# A minibinder against a Larkinella PAS domain protein

## The starting interface

The target is a PAS domain-containing protein from Larkinella. All structures and binding effects described here are computed rather than measured.

Target sequence: MHLNQSYAEYLQHTSISARPFPAASLEVFLLDQAQDRHHRREVETLQDFAEVFDWKLRRNYEKVLHDGYTLIVSNAAKSILWVSHQFLAMTGYSPNEVIGRTPRFLQGPDTDPARIRQLSNELALASQSQRITPICQQLINYRKGGIPYLCDLEIDPIWNHRGELTHYIAVEKEV

Starting design: MDEEKKEKRRIIRQLLEQWMAVKEIRREAAKNSESPEERALIKKIGREFLRKLEKAMQELDEL

Co-folded model of the target and the binder:
């Protein structure tokens, strides 16, 4: 069975409807449930990436998400594949606006070009040297609308089980 | 060539949206006690979209 044929047949014979959660109240319980669902969905997404791309992970990204950091997954050419839900709150950009782009669009007049050069050099060296430790930097980034913020950035090189650098995971927070 | 990259980015966004839609279907199937075989098929379909996404991004990088 081909996956495309199975998918089309599944959609034709499935009547799965998504109902919005009732907004019965803003109780602490309901807010906690919504936050837990976001974390579980994002952990599932990272697990799917790890399985499909054969990642050899060395960091607990479930804890990173739970601790409130923003995750950005990019390929080896630094094109953005996925962002965690907190990315919109931090940057003002939706996932649709950023997927397939490099993060250069976040830079602006006060972003230090020497720090950008240092980051670029360390990323280039990481691919050559089998680096597994994070590349760390602080950058002034700009939200949608041009508002600057200071970003604390850790970039993890992600290697597959064949020893190939396939992706990067950026762990970020506004400071 | 900007138009070719723009079309590749559009395809990438479409594949990502399709994968996210399949993940929602998978989640609903788990809530509705669908068979283990049906849940596994949904998961397999979603992962195929991720593989297509990886290939499309590699093609964009080569432009």
């Amino acid at each position: 069975m081909h996956l495309n044929q199975s998918y089309a047949e599944y959609l034709q014979h499935t009547s799965i409807s998504a109902r919005p959660f009732p907004a019965a109240s803003l109780e602490v319980f309901l807010l906690d449930q919504a936050q837990d669902r976001h974390h579980r969905r994002e952990v599932e997404t990272l697990q799917d990436f790890a399985e499909v791309f054969d990642w050899k992970l060395r960091r607990n990204y479930e804890k990173v998400l739970h601790d409130g950091y923003t995750l950005i997954v990019s390929n080896a050419a630094k094109s953005i594949l996925w962002v965690s839900h907190q990315f919109l709150a931090m940057t003002g950009y939706s996932p649709n606006e950023v997927i397939g782009r490099t993060p250069r669009f976040l830079q602006g007049p006060d972003t230090d070009p020497a720090r950008i050069r240092q980051l670029s050099n360390e990323l280039a060296l990481a691919s050559q040297s089998q680096r597994i430790t994070p590349i760390c930097q602080q950058l002034i980034n700009y939200r949608k609308g041009g508002i600057p913020y200071l970003c604390d950035l850790e970039i993890d090189p992600i290697w597959n089980h064949r020893g190939e650098l396939t992706h990067y995971i950026a762990v970020e927070k506004e400071v | 060539m900007d138009e070719e990259k723009k079309e590749k980015r559009r395809i990438i966004r479409q594949l990502l949206e399709q994968w996210m839609a399949v993940k929602e279907i998978r989640r609903e199937a788990a809530k509705n006690s669908e068979s283990p075989e049906e849940r596994a098929l949904i998961k397999k379909i979603g992962r195929e979209f991720l593989r297509k996404l990886e290939k499309a991004m590699q093609e964009l990088d080569e432009l």

The 63-residue binder meets the target with two helices. On helix 1, R9, R13 and L16 lie along the target's N96, I99 and G100, W19 rests on the target's T45 and F49, and E24, R26 and R27 form salt bridges with the target's R41, D48 and E44, respectively. Helix 2 runs from the target's E51, V52 and F53 to its strand residues N75 and S79 to L81.

Mutations are always in the binder, and each mutant is compared with the working design, the best one so far.

## Helix 1 and its margins

I25E changes a helix 1 residue that has no lasting contact with the target. Predicted affinity is maintained, and the mutation is not adopted. The glutamate also stays clear of the target, which probably explains why the new charge matters little.

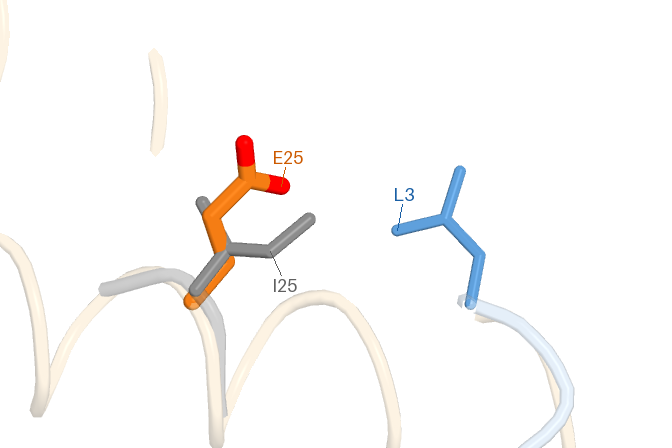
I25E near the target's L3, with the old binder laid onto the new pose, the old side chain in gray, the new one in orange and target residues in blue. Dashes in these pictures mark polar contacts in a single prediction; the text goes by what most predictions agree on, which may be fewer bonds.

V22H/E28L replaces two more residues that do not consistently reach the target. In the model, the pair hurts binding. The mutant cannot be placed reliably on the target, and the two effects cannot be separated.

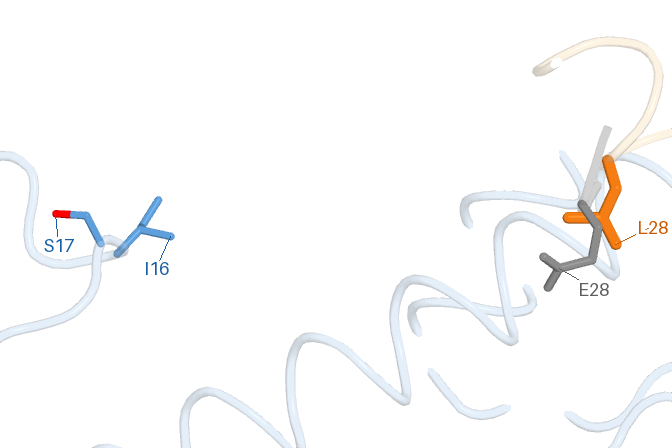
E28L with the target's I16 and S17.

R9Q/I12R alters R9, which hydrogen-bonds to the backbone of the target's G100, and I12, which grazes the target's I99. Were the binder to take on both, the expected result would be a loss of binding. No dependable complex emerges. Shortening the hydrogen-bond donor could be responsible, as could putting a charge beside a nonpolar residue.

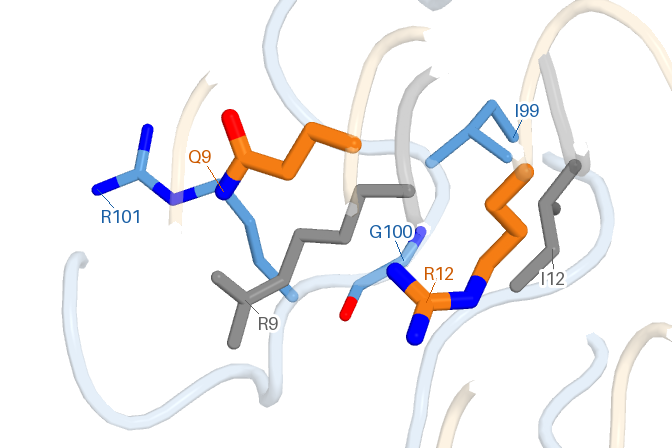
R9Q/I12R with the target's I99, G100 and R101.

## Helix 2 and the V22 site on helix 1

L60K replaces a leucine in light contact with the target's G100. Next to the working design, this mutant is predicted to bind worse. Its position on the target is uncertain, but a charged lysine may suit this edge less well than a nonpolar side chain.

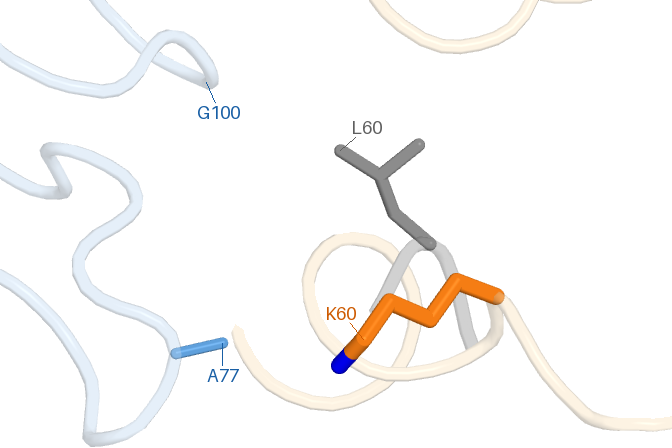
L60K with the target's A77 and G100.

L50M changes a leucine seated against the target's D48, F49 and V52. The binder bearing it is modelled as sticking less well than the working design. With the arrangement of the complex unresolved, one can only infer that flexible methionine fits this patch less snugly than branched leucine.

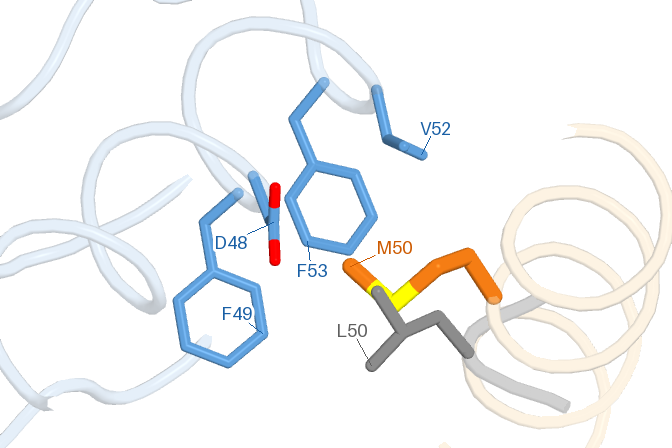
L50M with the target's D48, F49, V52 and F53.

V22A shortens a valine that makes no regular contact with the target. The computed outcome is a less stable complex. No trustworthy binding geometry results, and the contacts offer no explanation. Since both mutants at this position fare worse, valine may help support the binder's own structure.

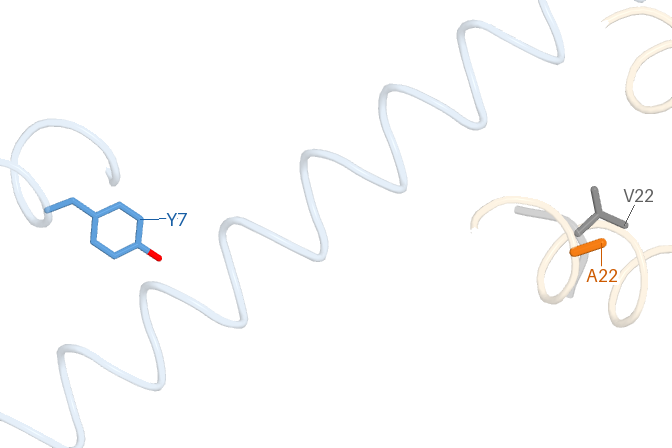
V22A with the target's Y7.

R47K replaces an arginine that forms a salt bridge with the target's E51 and leans on its V52. Predicted affinity increases, and the mutant becomes the working design. Lysine keeps both interactions and also lies against E51. Its slimmer tip may fit more easily while still offering the charge that the glutamate needs.

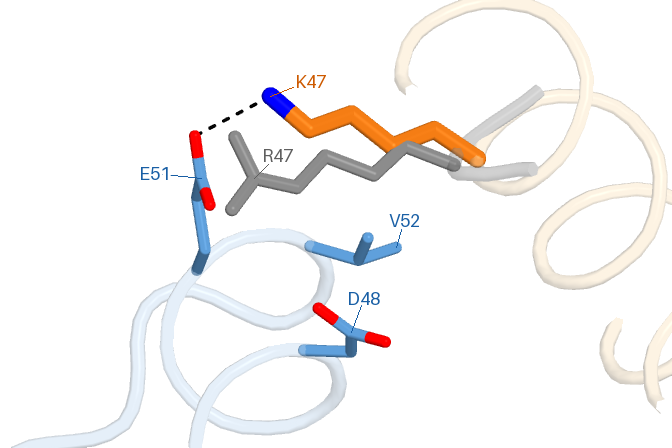
R47K with the target's D48, E51 and V52.

## The N96 to R101 stretch and neighboring sites

R13I/L41A changes R13, which rests on the target's N96, and the binder's L41, which lies away from the interface. Modelling indicates that the pair helps binding, and both mutations join R47K in the working design.

I13 still meets N96, and A41 stays off the target. Elsewhere, the binder's R9 gains hydrogen bonds to the backbone of the target's N96 and I99, R26 gains a salt bridge with the target's E44, and L50 loses a contact with the target's F53. Helix 1 may be settling more closely, though neither mutation can be credited alone.

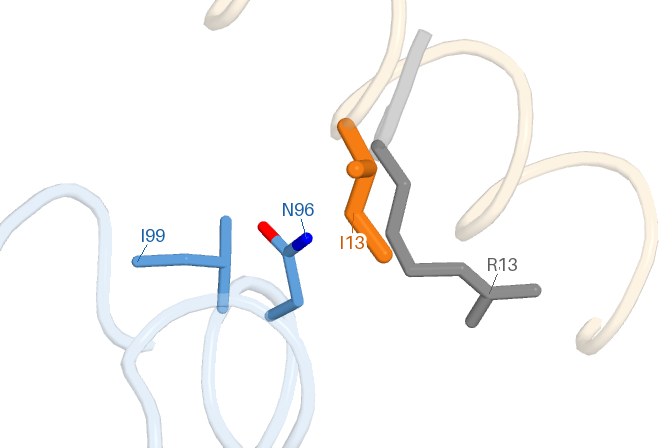
R13I with the target's N96 and I99.

M20F replaces a methionine with no persistent target contact. The modelled result is essentially no change in binding, so the working design stays. The new ring reaches the target's Y7 and the binder's W19 picks up the target's D48, but the R26 bridge to E44 and the M57 contact with the target's G100 disappear. These gains and losses may cancel.

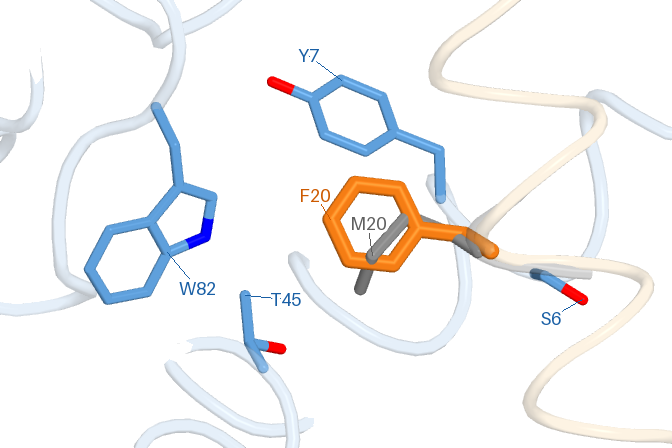
M20F with the target's S6, Y7, T45 and W82.

I12Q changes the isoleucine that brushes the target's I99. Relative to the working design, the mutant is predicted to bind far worse. The model finds no convincing way to seat it. Together with R9Q/I12R, this suggests that position 12 needs a nonpolar side chain, whether to shelter I99 or to steady the binder's helices.

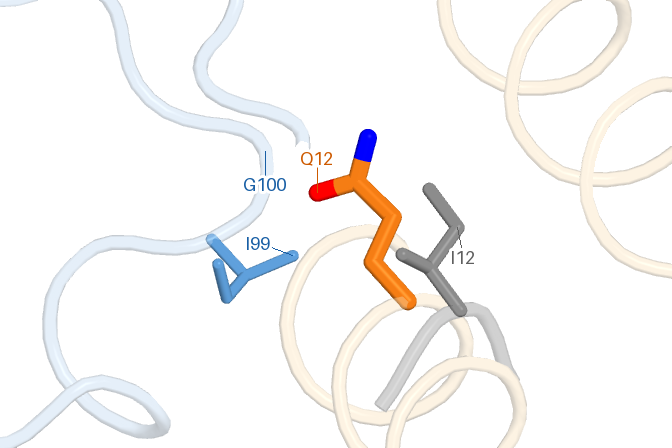
I12Q with the target's I99 and G100, the mutant laid onto the earlier design's pose.

## The strand edge, the loop and the V52 patch

D61R replaces an aspartate that hydrogen-bonds to the target's N75 and S79 and sits against its A77. The binder carrying it is expected to stick far less well than the working design. Its placement is unreliable. A long, positive arginine probably cannot stand in for a short hydrogen-bond acceptor here.

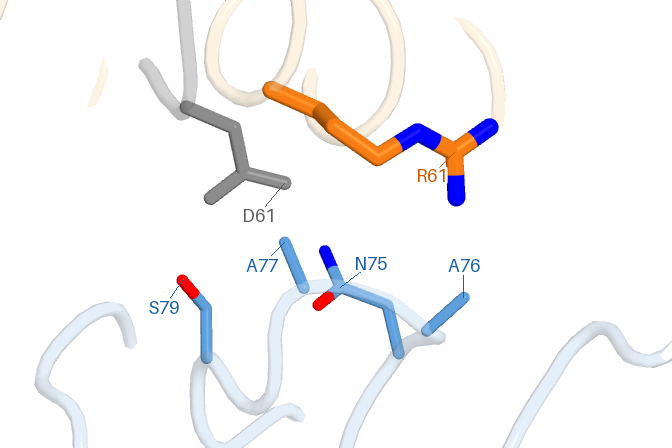
D61R with the target's N75, A76, A77 and S79.

R9E reverses the charge of a residue that now hydrogen-bonds to the backbone of the target's N96 and I99 and lies alongside its R101. The mutation is predicted to destabilize the complex. Glutamate makes no lasting contact, even with the oppositely charged R101. Arginine's reach and ability to donate to backbone carbonyls seem to matter more than charge pairing, which also fits R9Q/I12R.

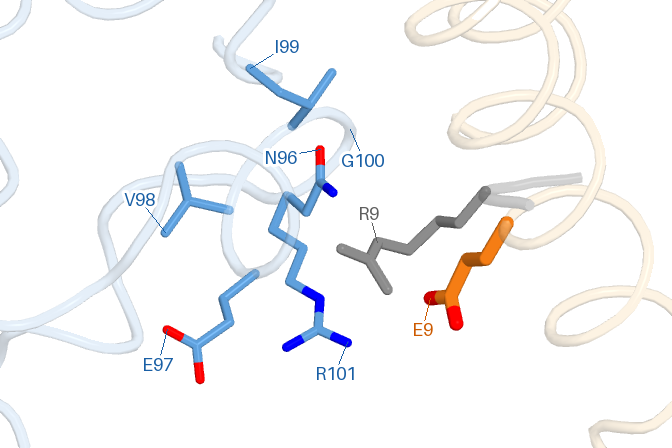
R9E with the target's loop region from N96 to R101.

L50A trims the leucine lying against the target's D48, F49 and V52. Computed affinity decreases. Alanine touches the target's V52 and F53, while the binder's W19 moves from T45 and F49 to V52, and R26 loses its bridge to E44. New contacts from the binder's R9 to G100 and I13 to I99 apparently do not compensate. With methionine also worse, leucine's particular size and shape seem to suit this site.

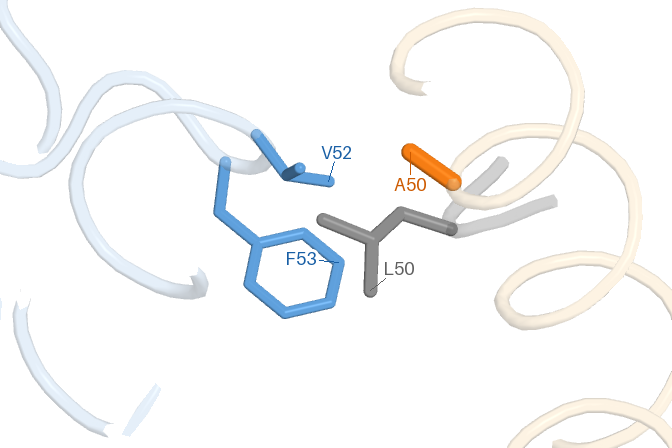
L50A with the target's V52 and F53, the old binder laid onto the new pose.

## The target's charged helix

R27H/L60Y changes R27, which bridges to the target's E44 while lying against its like-charged R41, and L60, which now rests on the target's G100. The pair is calculated to hurt binding greatly. Histidine stays against R41 and hydrogen-bonds to it and to E44, but the salt bridge is gone. Tyrosine only skims G100, and the binder's M57 loses that contact. The missing charge, the bulkier ring or both could be responsible.

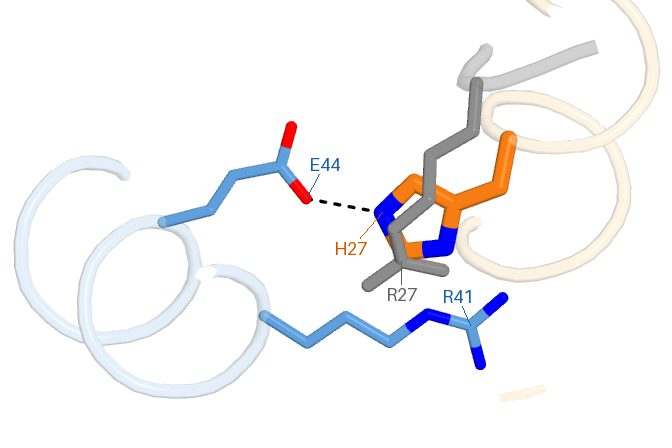
R27H with the target's R41 and E44.

K23N/R26K alters K23, which hydrogen-bonds to the target's T45 and pairs with its D48, and R26, which pairs with both E44 and D48. Taking on the two would bring a large predicted loss of binding. The complex is too uncertain to show new contacts. Asparagine is short and neutral, and lysine is less able than arginine to span two carboxylates, so either could weaken this network.

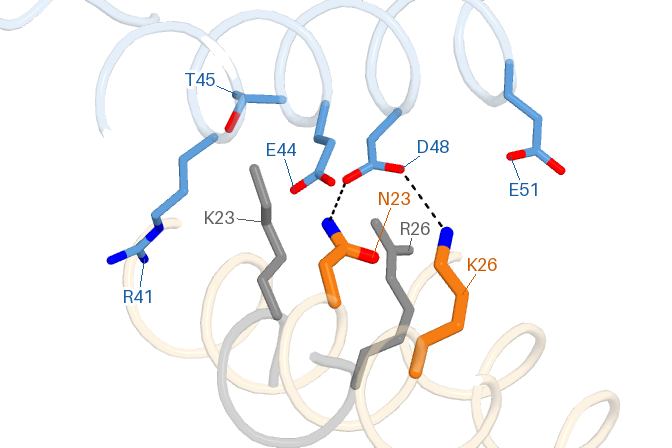
K23N/R26K with the target's R41, E44, T45, D48 and E51.

R27A removes the side chain that bridges to the target's E44 and lies against its R41. This mutant binds worse than the working design in the prediction. Alanine reaches neither residue. As with the histidine mutant, the result suggests that arginine's interactions outweigh any repulsion from R41.

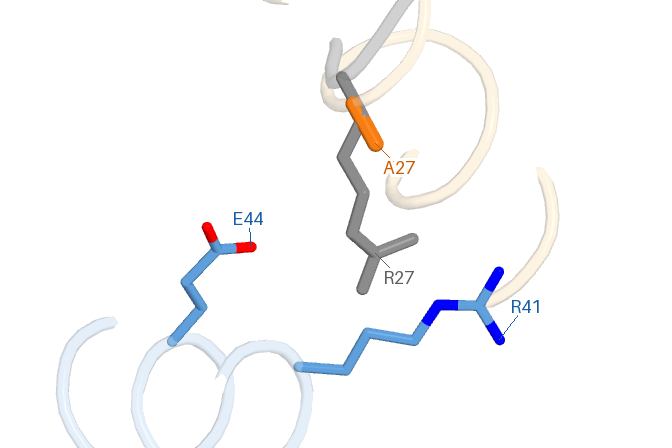
R27A with the target's R41 and E44.

## The surface around I99

L16Y replaces a leucine that sits against the target's I99. The binder bearing it is predicted to stick far better than the working design, and the mutation is kept.

Tyrosine retains I99 and extends to the target's P95. The binder's W19 gains the target's W82, and L50 regains F53 while leaving D48. The binder's R9 loses its hydrogen bond to N96 and comes close to the like charge of R101, and L60 leaves G100. The broad ring probably covers this nonpolar surface more fully, and aromatic faces generally sit well against proline.

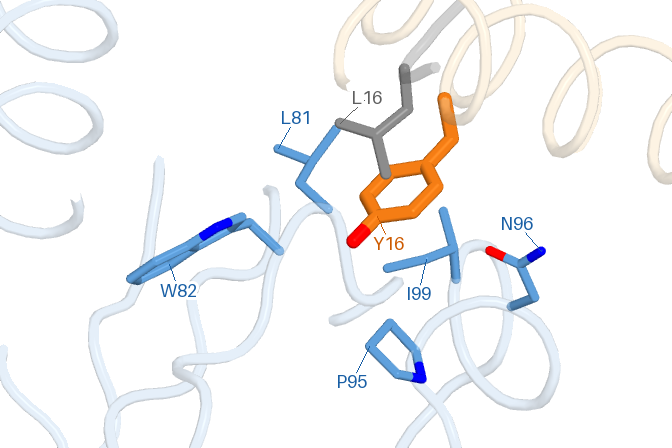
L16Y with the target's L81, W82, P95, N96 and I99.

## What this target wants from a binder

The best design overall carries R13I/L16Y/L41A/R47K. It has a confidently modelled interface and is predicted to bind far better than the starting design.

Final design: MDEEKKEKRRIIIQLYEQWMAVKEIRREAAKNSESPEERAAIKKIGKEFLRKLEKAMQELDEL

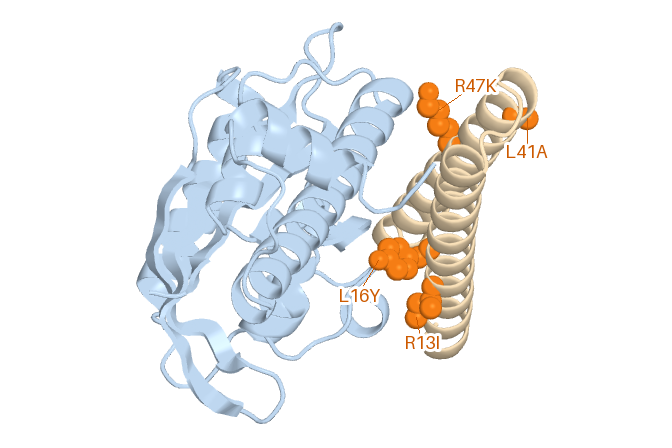
The final complex, with the target in pale blue, the binder in pale orange and side chains that differ from the start as orange spheres.

The predictions favor a nonpolar center, with tyrosine at binder position 16 over the target's P95 and I99, and leucine at 50 against its F49, V52 and F53. The binder's W19 and M57 extend this surface toward the target's W82 and L81, though neither is varied here.

Around that center, they favor positive side chains along the target's acidic helix: the K23 and R26 pair, arginine at 27, and lysine at 47 facing E51. At the ends of the interface, they favor arginine at 9 to donate to the target's loop backbone and aspartate at 61 to accept hydrogen bonds from its N75 and S79.

The predictions disfavor charge reversal at binder positions 9 and 61, polar residues at 12, lysine at 60, and trimming the side chains at 22, 27 or 50. Light or absent target contact does not by itself make a position safe to change.